Mutating a minibinder against UPF0235 protein DIC34_03085

The target was the UPF0235 protein DIC34_03085 from an unclassified Treponema.

Target sequence: MISMNQAGDRVLLEVKVVPSASRTEIVGEKDGKLRVRVAAAPEDGKANLELRTFFAKLLGCSKSAAELVRGEKSRIKTLAFPASAAERLQALIGISDTVPPLIHRIEKA

Starting binder sequence: QNFLKKIKELAKEAEENGYDAVYLFLKQRLEALEEHEKSLSEEEFKILYNKMKNFFKLFFRERREKKRKKKKKKKKKKKKKKKKHKH

Co-folded model of the target and the binder:
């Protein structure tokens, strides 16, 4: 089950990233983390920028409000969003938990 | 059956409104649902549809408010142009 942690006026989401994918997409959940393929190379912060941009668009917040707070050089990352995005983030997580068949595709890639 | 069609309609609406990230997310869930169509109950489809509808509703509510403000601004601008011609 994916957990969403509140830290002050922010909400935190843990993700596990597979870089250099053909497109950026949420593909499921594993070990309490949202699994995300990212259409950018891991180098020079490109994957981090793509990840932040992707979630900002999904949650309807600015890219600067979607902050990478942990895991800059790790496949396991923590993103922070304004608390005003919490309802949309909760809805996104709820969909991602319901049918996770794409997680097996990620593990084989 | 009807809920899978409704989910397809939600994804199409997201694409038509230019919500590329939302469209891609819904499309992926739709692809997964189609792969498992025979193994899922109608109740499971209903639950997922309601979750997707709620997620889209949050975006649609924000966009609908922006359209209302834009329409009011356009109407107000039209009235100002008419007054300028009078003066």

Every structure and change in binding described here was computed, not measured.

1. With Q28→S in the binder's second helix, predicted binding was better. Q28 had rested against target E25, whereas the shorter serine hydrogen-bonded to the backbone of I26 in the same target strand. Binder A32 also met target L102, and binder E31 gained a salt bridge to target R105, although it approached the like-charged E25. The smaller side chain probably let the helix settle closer. This candidate became the template, the best design so far and the basis for further mutation.

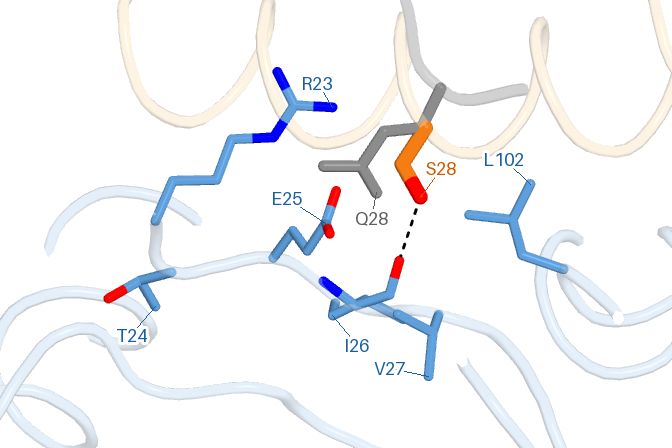
Q28→S beside target E25, I26 and L102, with the old side chain gray, the new one orange and target residues blue. Throughout, dashed lines are the polar contacts of just the one model drawn; the text follows the consensus of the predictions, so the two can differ.

2. The candidate carrying E62→K, in the third helix, was predicted to roughly match the template. E62 had formed a salt bridge with target R88, and the lysine found no lasting partner. Reversing the charge cost little, which suggested that this ion pair contributed little, as is common where water competes for the charges. The template kept E62.

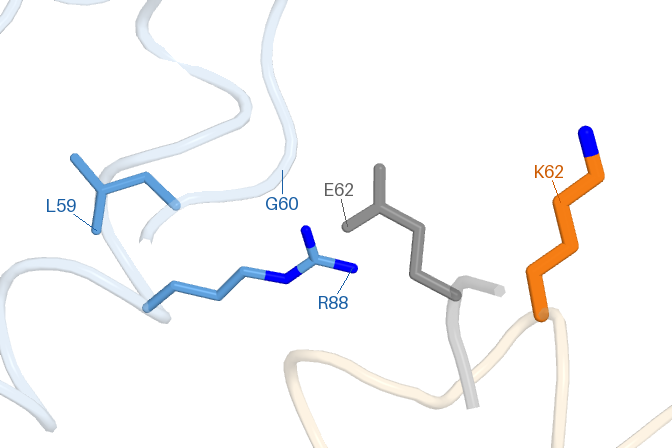
E62→K with target L59, G60 and R88.

3. Adding R29→Q, L33→K and E35→N was expected to make binding far weaker. In the template's second helix, R29 hydrogen-bonded to the backbone of target I26 and V27, L33 lay against target V99, and E35 bonded to target H104 and the I103 backbone. The candidate could not be placed reliably on the target. Shortening the arginine and putting a charge beside a valine were both plausible causes, but their effects could not be separated.

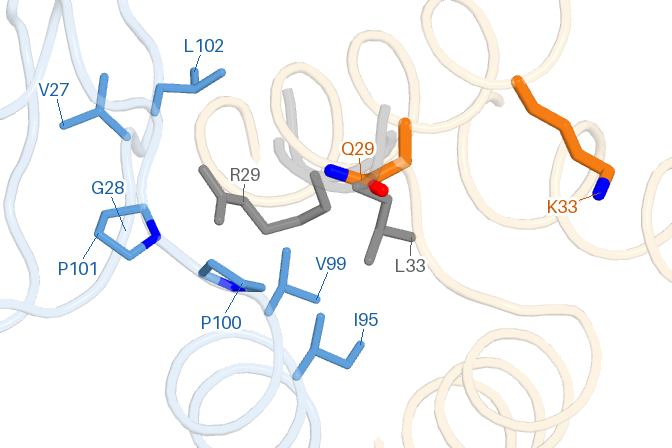
R29→Q and L33→K laid onto the template's pose, near target V27, I95 and V99.

4. Under S28→T, K51→P and F55→R, modelled binding was far worse, and no dependable complex emerged. F55, in the third helix, had sat among target L58, A91, L92 and I95, a nonpolar patch ill suited to arginine. K51 had only grazed the target, but proline there could have disrupted the helix, while threonine's extra methyl might have hindered the bond from binder position 28 to target I26.

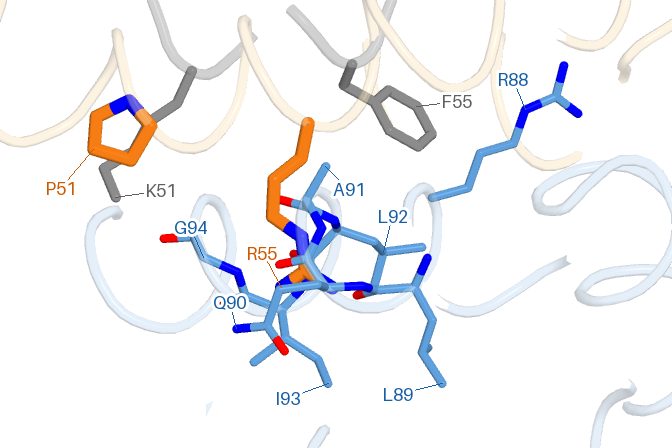
F55→R and K51→P superimposed on the template's pose, near target A91, L92 and G94.

5. Against a candidate with E9→N, F25→R and E35→K, the template remained by far the better predicted binder. E9, in the first helix, had no stable contact, while E35 reached target L102 to H104 and F25 nestled among target I26, L58, L92 and I95. The new pose was uncertain. A charge in the hydrophobic site of F25 seemed the likeliest problem, though that mutation was never tested alone.

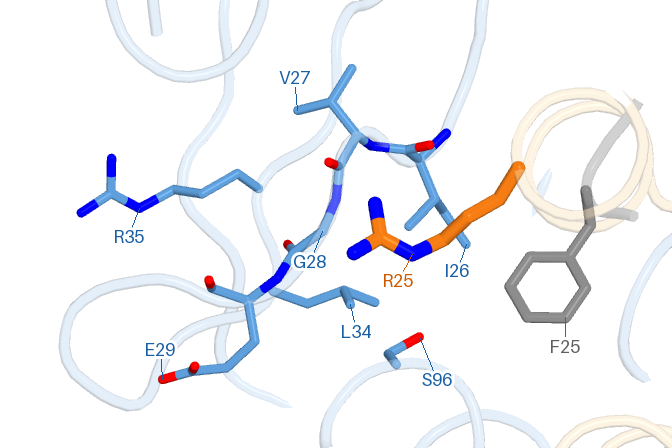
F25→R laid onto the template's pose, near target I26, V27 and L34.

6. Introducing A21→D, S28→N and L40→I weakened predicted binding. In the second helix, D21 kept alanine's contact with target K57 but lost target L58, and N28 bonded to target E25 instead of the I26 backbone. In the binder's loop, I40 lost a faint contact with target P100. Binder F55 also left target L58, and binder E35 lost its bond to target I103, hinting that the combination had shifted the binder across the site.

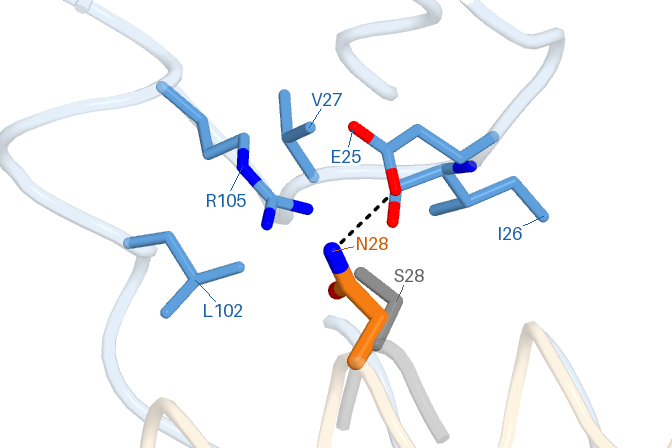
S28→N with target E25, I26 and V27.

7. With R29→V alone, computed binding was worse. Arginine had used its polar end to bond to the backbone of target I26 and V27, and its long stem lay against target V27, I95 and V99. Valine made no such bonds and only brushed I95 and V99, while binder L33 also lost V99. The position apparently needed reach and hydrogen-bond donors as well as a nonpolar surface.

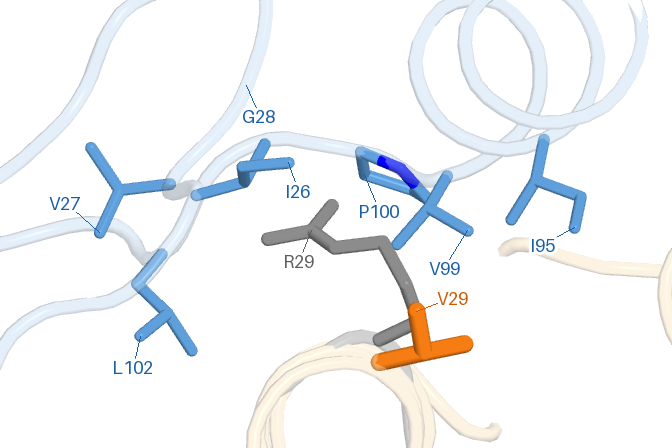
R29→V with target I26, V27, I95 and V99.

8. A candidate with K66→P came out about level with the template in predicted binding. Neither lysine nor proline held a steady target contact from this point in the third helix. Proline usually disturbs a helix, but here it lay beyond the main contacting turns, which may explain the tolerance. The mutation was not kept.

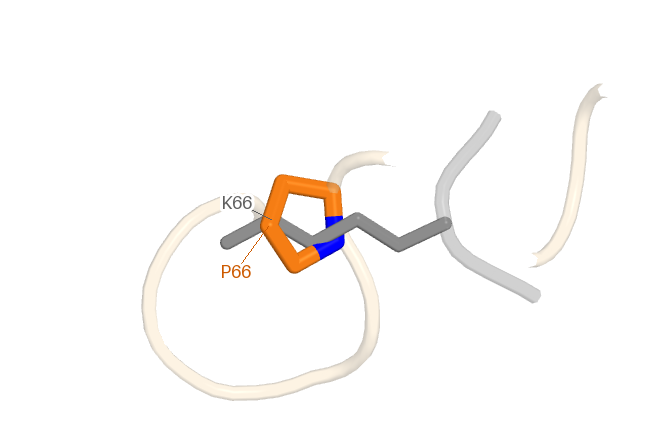
K66→P with the old binder laid onto the new pose and no target residue close enough to draw.

9. Adding A32→L, K51→R and L58→Q was predicted to loosen binding. Binder A32 had fitted against target L102, and binder L58, in the third helix, against target E87 and R88, whereas K51 was peripheral. Leucine might have crowded the first site, and glutamine offered less nonpolar surface at the second. Without a trustworthy pose, both remained conjectures.

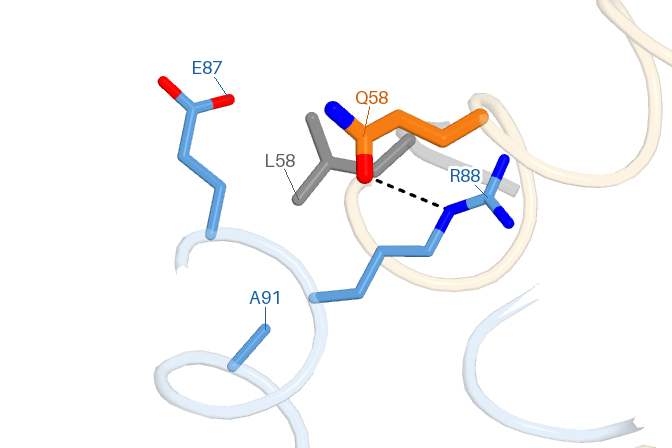
Binder L58→Q with target E87, R88 and A91.

10. Under F55→L, predicted binding was worse, and the binder's placement became uncertain. The phenyl ring had spanned target L58, A91, L92 and I95. Because leucine is also hydrophobic, the loss suggested that this patch needed the size or flat shape of the ring as well.

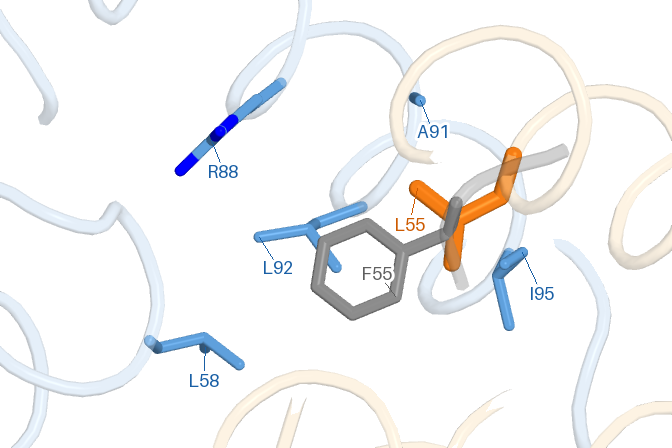
F55→L with target L58, A91, L92 and I95.

11. The E35→A candidate was expected to bind about as well as the template. Alanine gave up the hydrogen bonds to target H104 and the I103 backbone and only skimmed target L102, while binder H36 lost contact with target I103. These interactions looked useful in the model but were apparently dispensable, perhaps because glutamate paid a desolvation cost to form its bonds. The template retained E35.

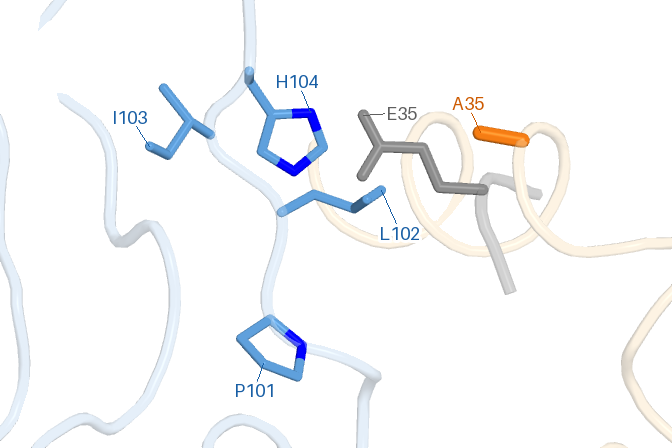
E35→A with target L102, I103 and H104.

12. Combining A32→Y, L48→M and L58→Y made predicted binding far weaker and left no credible pose. In the template, A32 touched target L102, while L48 and L58 in the third helix met target T98 and V99, and target E87 and R88, respectively. As in candidate 9, a bulky residue at position 32 might have pushed the helix away, but both candidates also changed binder L58, so the cause stayed open.

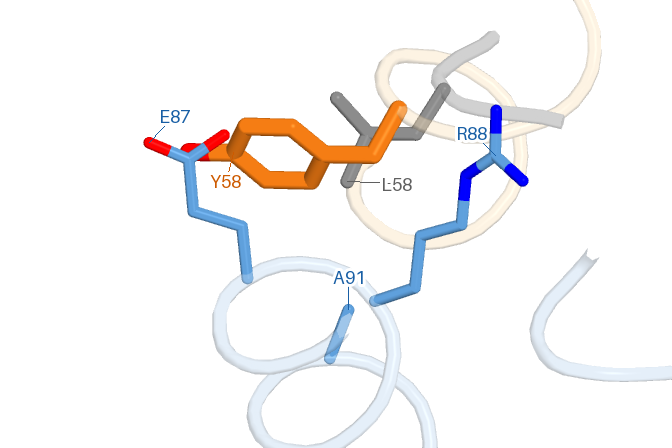
Binder L58→Y with target E87, R88 and A91.

13. With L33→Q, modelled binding was worse. Leucine had packed against target V99, whereas glutamine made only glancing contact with target V99 and P100. A polar amide was probably a poor partner for this nonpolar loop. Binder E35 also lost its bond to the target I103 backbone, although candidate 11 suggested that this mattered little.

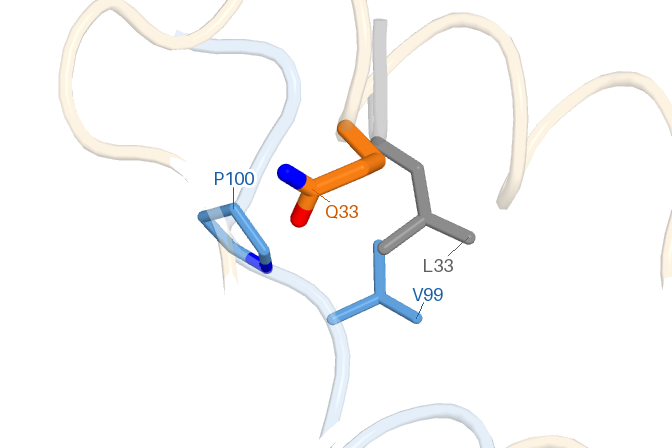
L33→Q with target V99 and P100.

14. The candidate with R63→M was predicted to outperform the template. Arginine had found no steady partner from this part of the third helix, but methionine settled against target G60, a loop residue with no side chain to obstruct it. Binder F59 also gained contact with target L58, and binder K66 hydrogen-bonded to the G60 backbone. The flexible, uncharged side chain seemed to seat this stretch of helix against the target. This became the template.

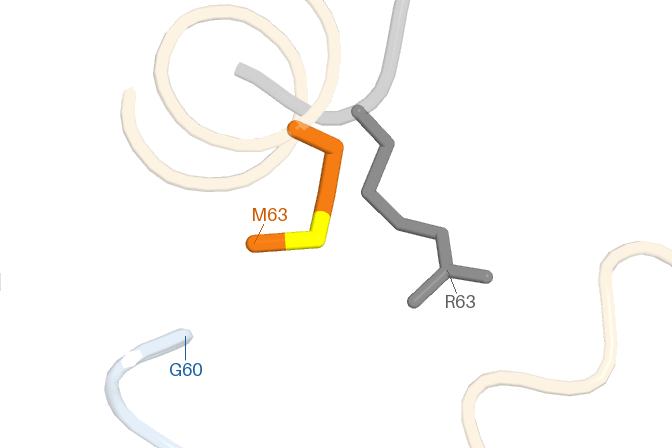
R63→M with target G60.

15. Adding M52→R was expected to weaken binding greatly. M52, in the third helix, had lain against target I95, which also contacted binder F25 and F55. No reliable complex was obtained, but the likely difficulty was a charged group forced into this hydrophobic cluster.

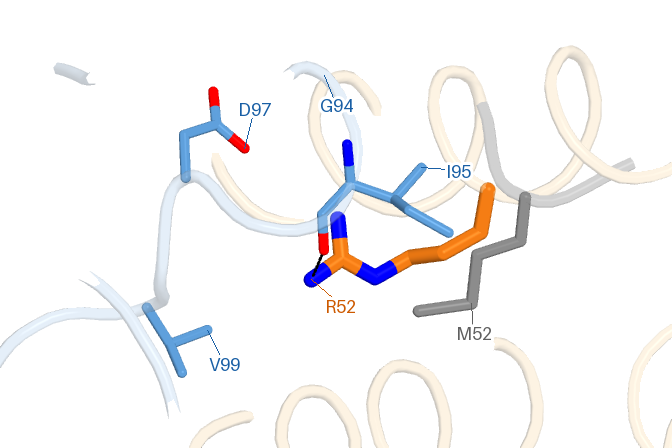
M52→R with target G94, I95 and V99.

16. Under N2→T, K66→Q and K81→A, predicted binding was better. Q66 preserved the hydrogen bond to the target G60 backbone, and binder positions 2 and 81 had no steady contact before or after. Binder R29 even lost its bond to the target V27 backbone, so the contacts did not explain the gain. All three mutations passed into the template.

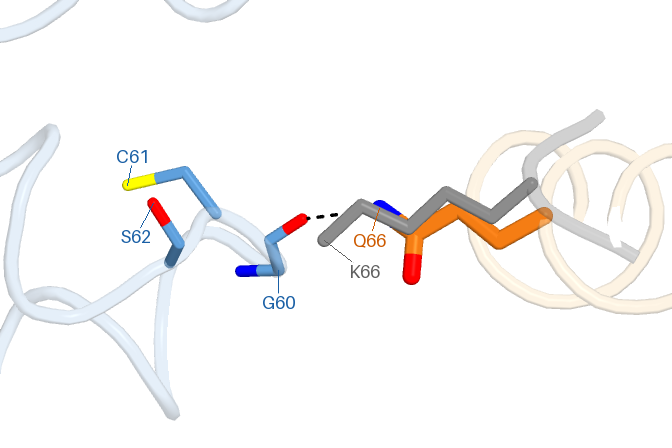
K66→Q with target G60, C61 and S62.

17. When Y19→P was tried, the template remained the better predicted binder. Neither residue, in the loop before the second helix, held onto the target. Nevertheless, binder M63 and Q66 both lost target G60, and binder K27 came near the similarly charged target R23. Proline's restricted backbone may have altered how the helices were presented.

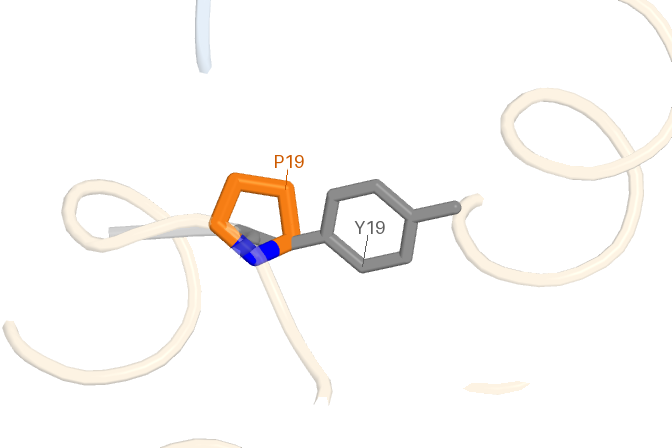
Y19→P, with no target residue near enough to draw.

18. Introducing F55→L into the updated template made computed binding far weaker. Leucine still touched target A91, L92 and I95 but no longer reached target L58. Binder F25 also lost that leucine, and binder M63 and Q66 came away from target G60. Together with candidate 10, this suggested that the full ring bridged the two target helices and supported the neighbouring contacts.

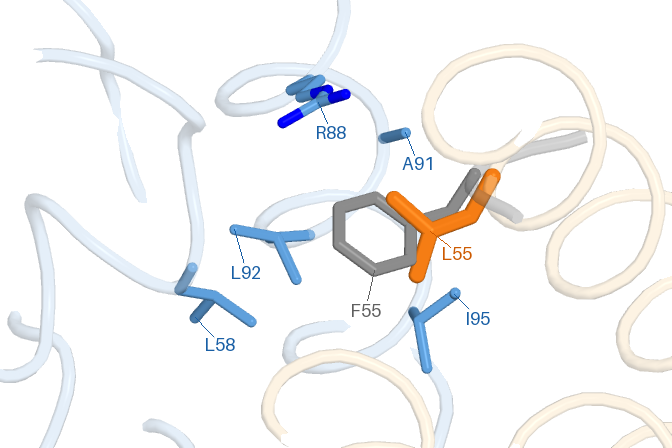
F55→L among target L58, R88, A91, L92 and I95.

19. With F3→S, L48→I and N50→E, predicted binding improved. I48 lay against target T98 and V99 just as leucine had, and binder positions 3 and 50 had no stable contact in either form. Binder R29 gained a bond to the target P100 backbone, binder E31 met target L102, and binder K51 exchanged a hydrogen bond with target T98 for packing against it. Isoleucine's different branching might have adjusted the fit, but no mutation could be credited alone. All three were kept.

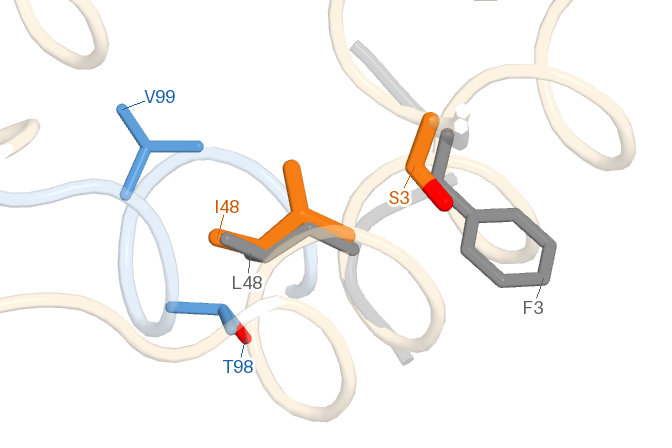
L48→I and F3→S, with target T98 and V99.

Candidate 19 was the best design overall and was predicted to bind far better than the starting binder, with a confidently modelled interface. It carried N2→T, F3→S, Q28→S, L48→I, N50→E, R63→M, K66→Q and K81→A.

Final binder sequence: QTSLKKIKELAKEAEENGYDAVYLFLKSRLEALEEHEKSLSEEEFKIIYEKMKNFFKLFFREMREQKRKKKKKKKKKKKKAKKKHKH

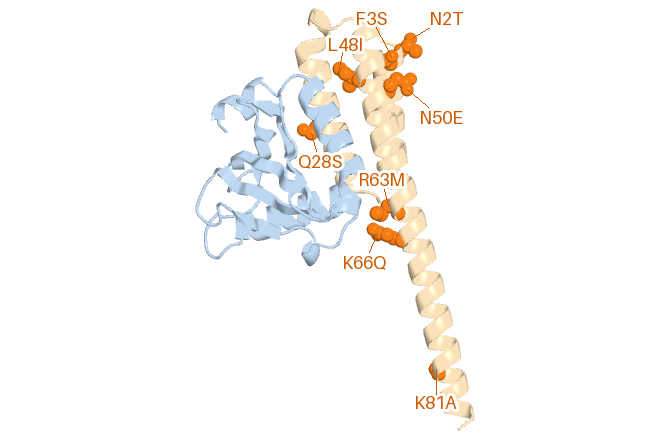
The final complex, with the target pale blue, the binder pale orange and side chains that differ from the start as orange spheres.

The predictions favored a binder whose second and third helices covered the hydrophobic patch formed by target I26, L58, A91, L92 and I95. Binder F25, M52 and F55 carried this core, and position 55 did better with phenylalanine than with leucine. Beside it, nonpolar side chains at binder positions 33 and 48 suited the surface around target V99. Along the target's E25 to V27 strand, the models preferred a small hydrogen-bonding serine at binder position 28 and a long arginine at 29, both reaching the backbone. Methionine at binder position 63 extended the interface to target G60, whose backbone bonded to either lysine or glutamine at position 66.

The predictions argued against putting charge into the core, shortening binder R29, making binder L33 polar or placing proline at binder position 19. Bulk at binder position 32 and proline at 51 were also suspect, though tested only in combinations. The polar contacts of binder E35 and E62, by contrast, could each be given up with little predicted cost.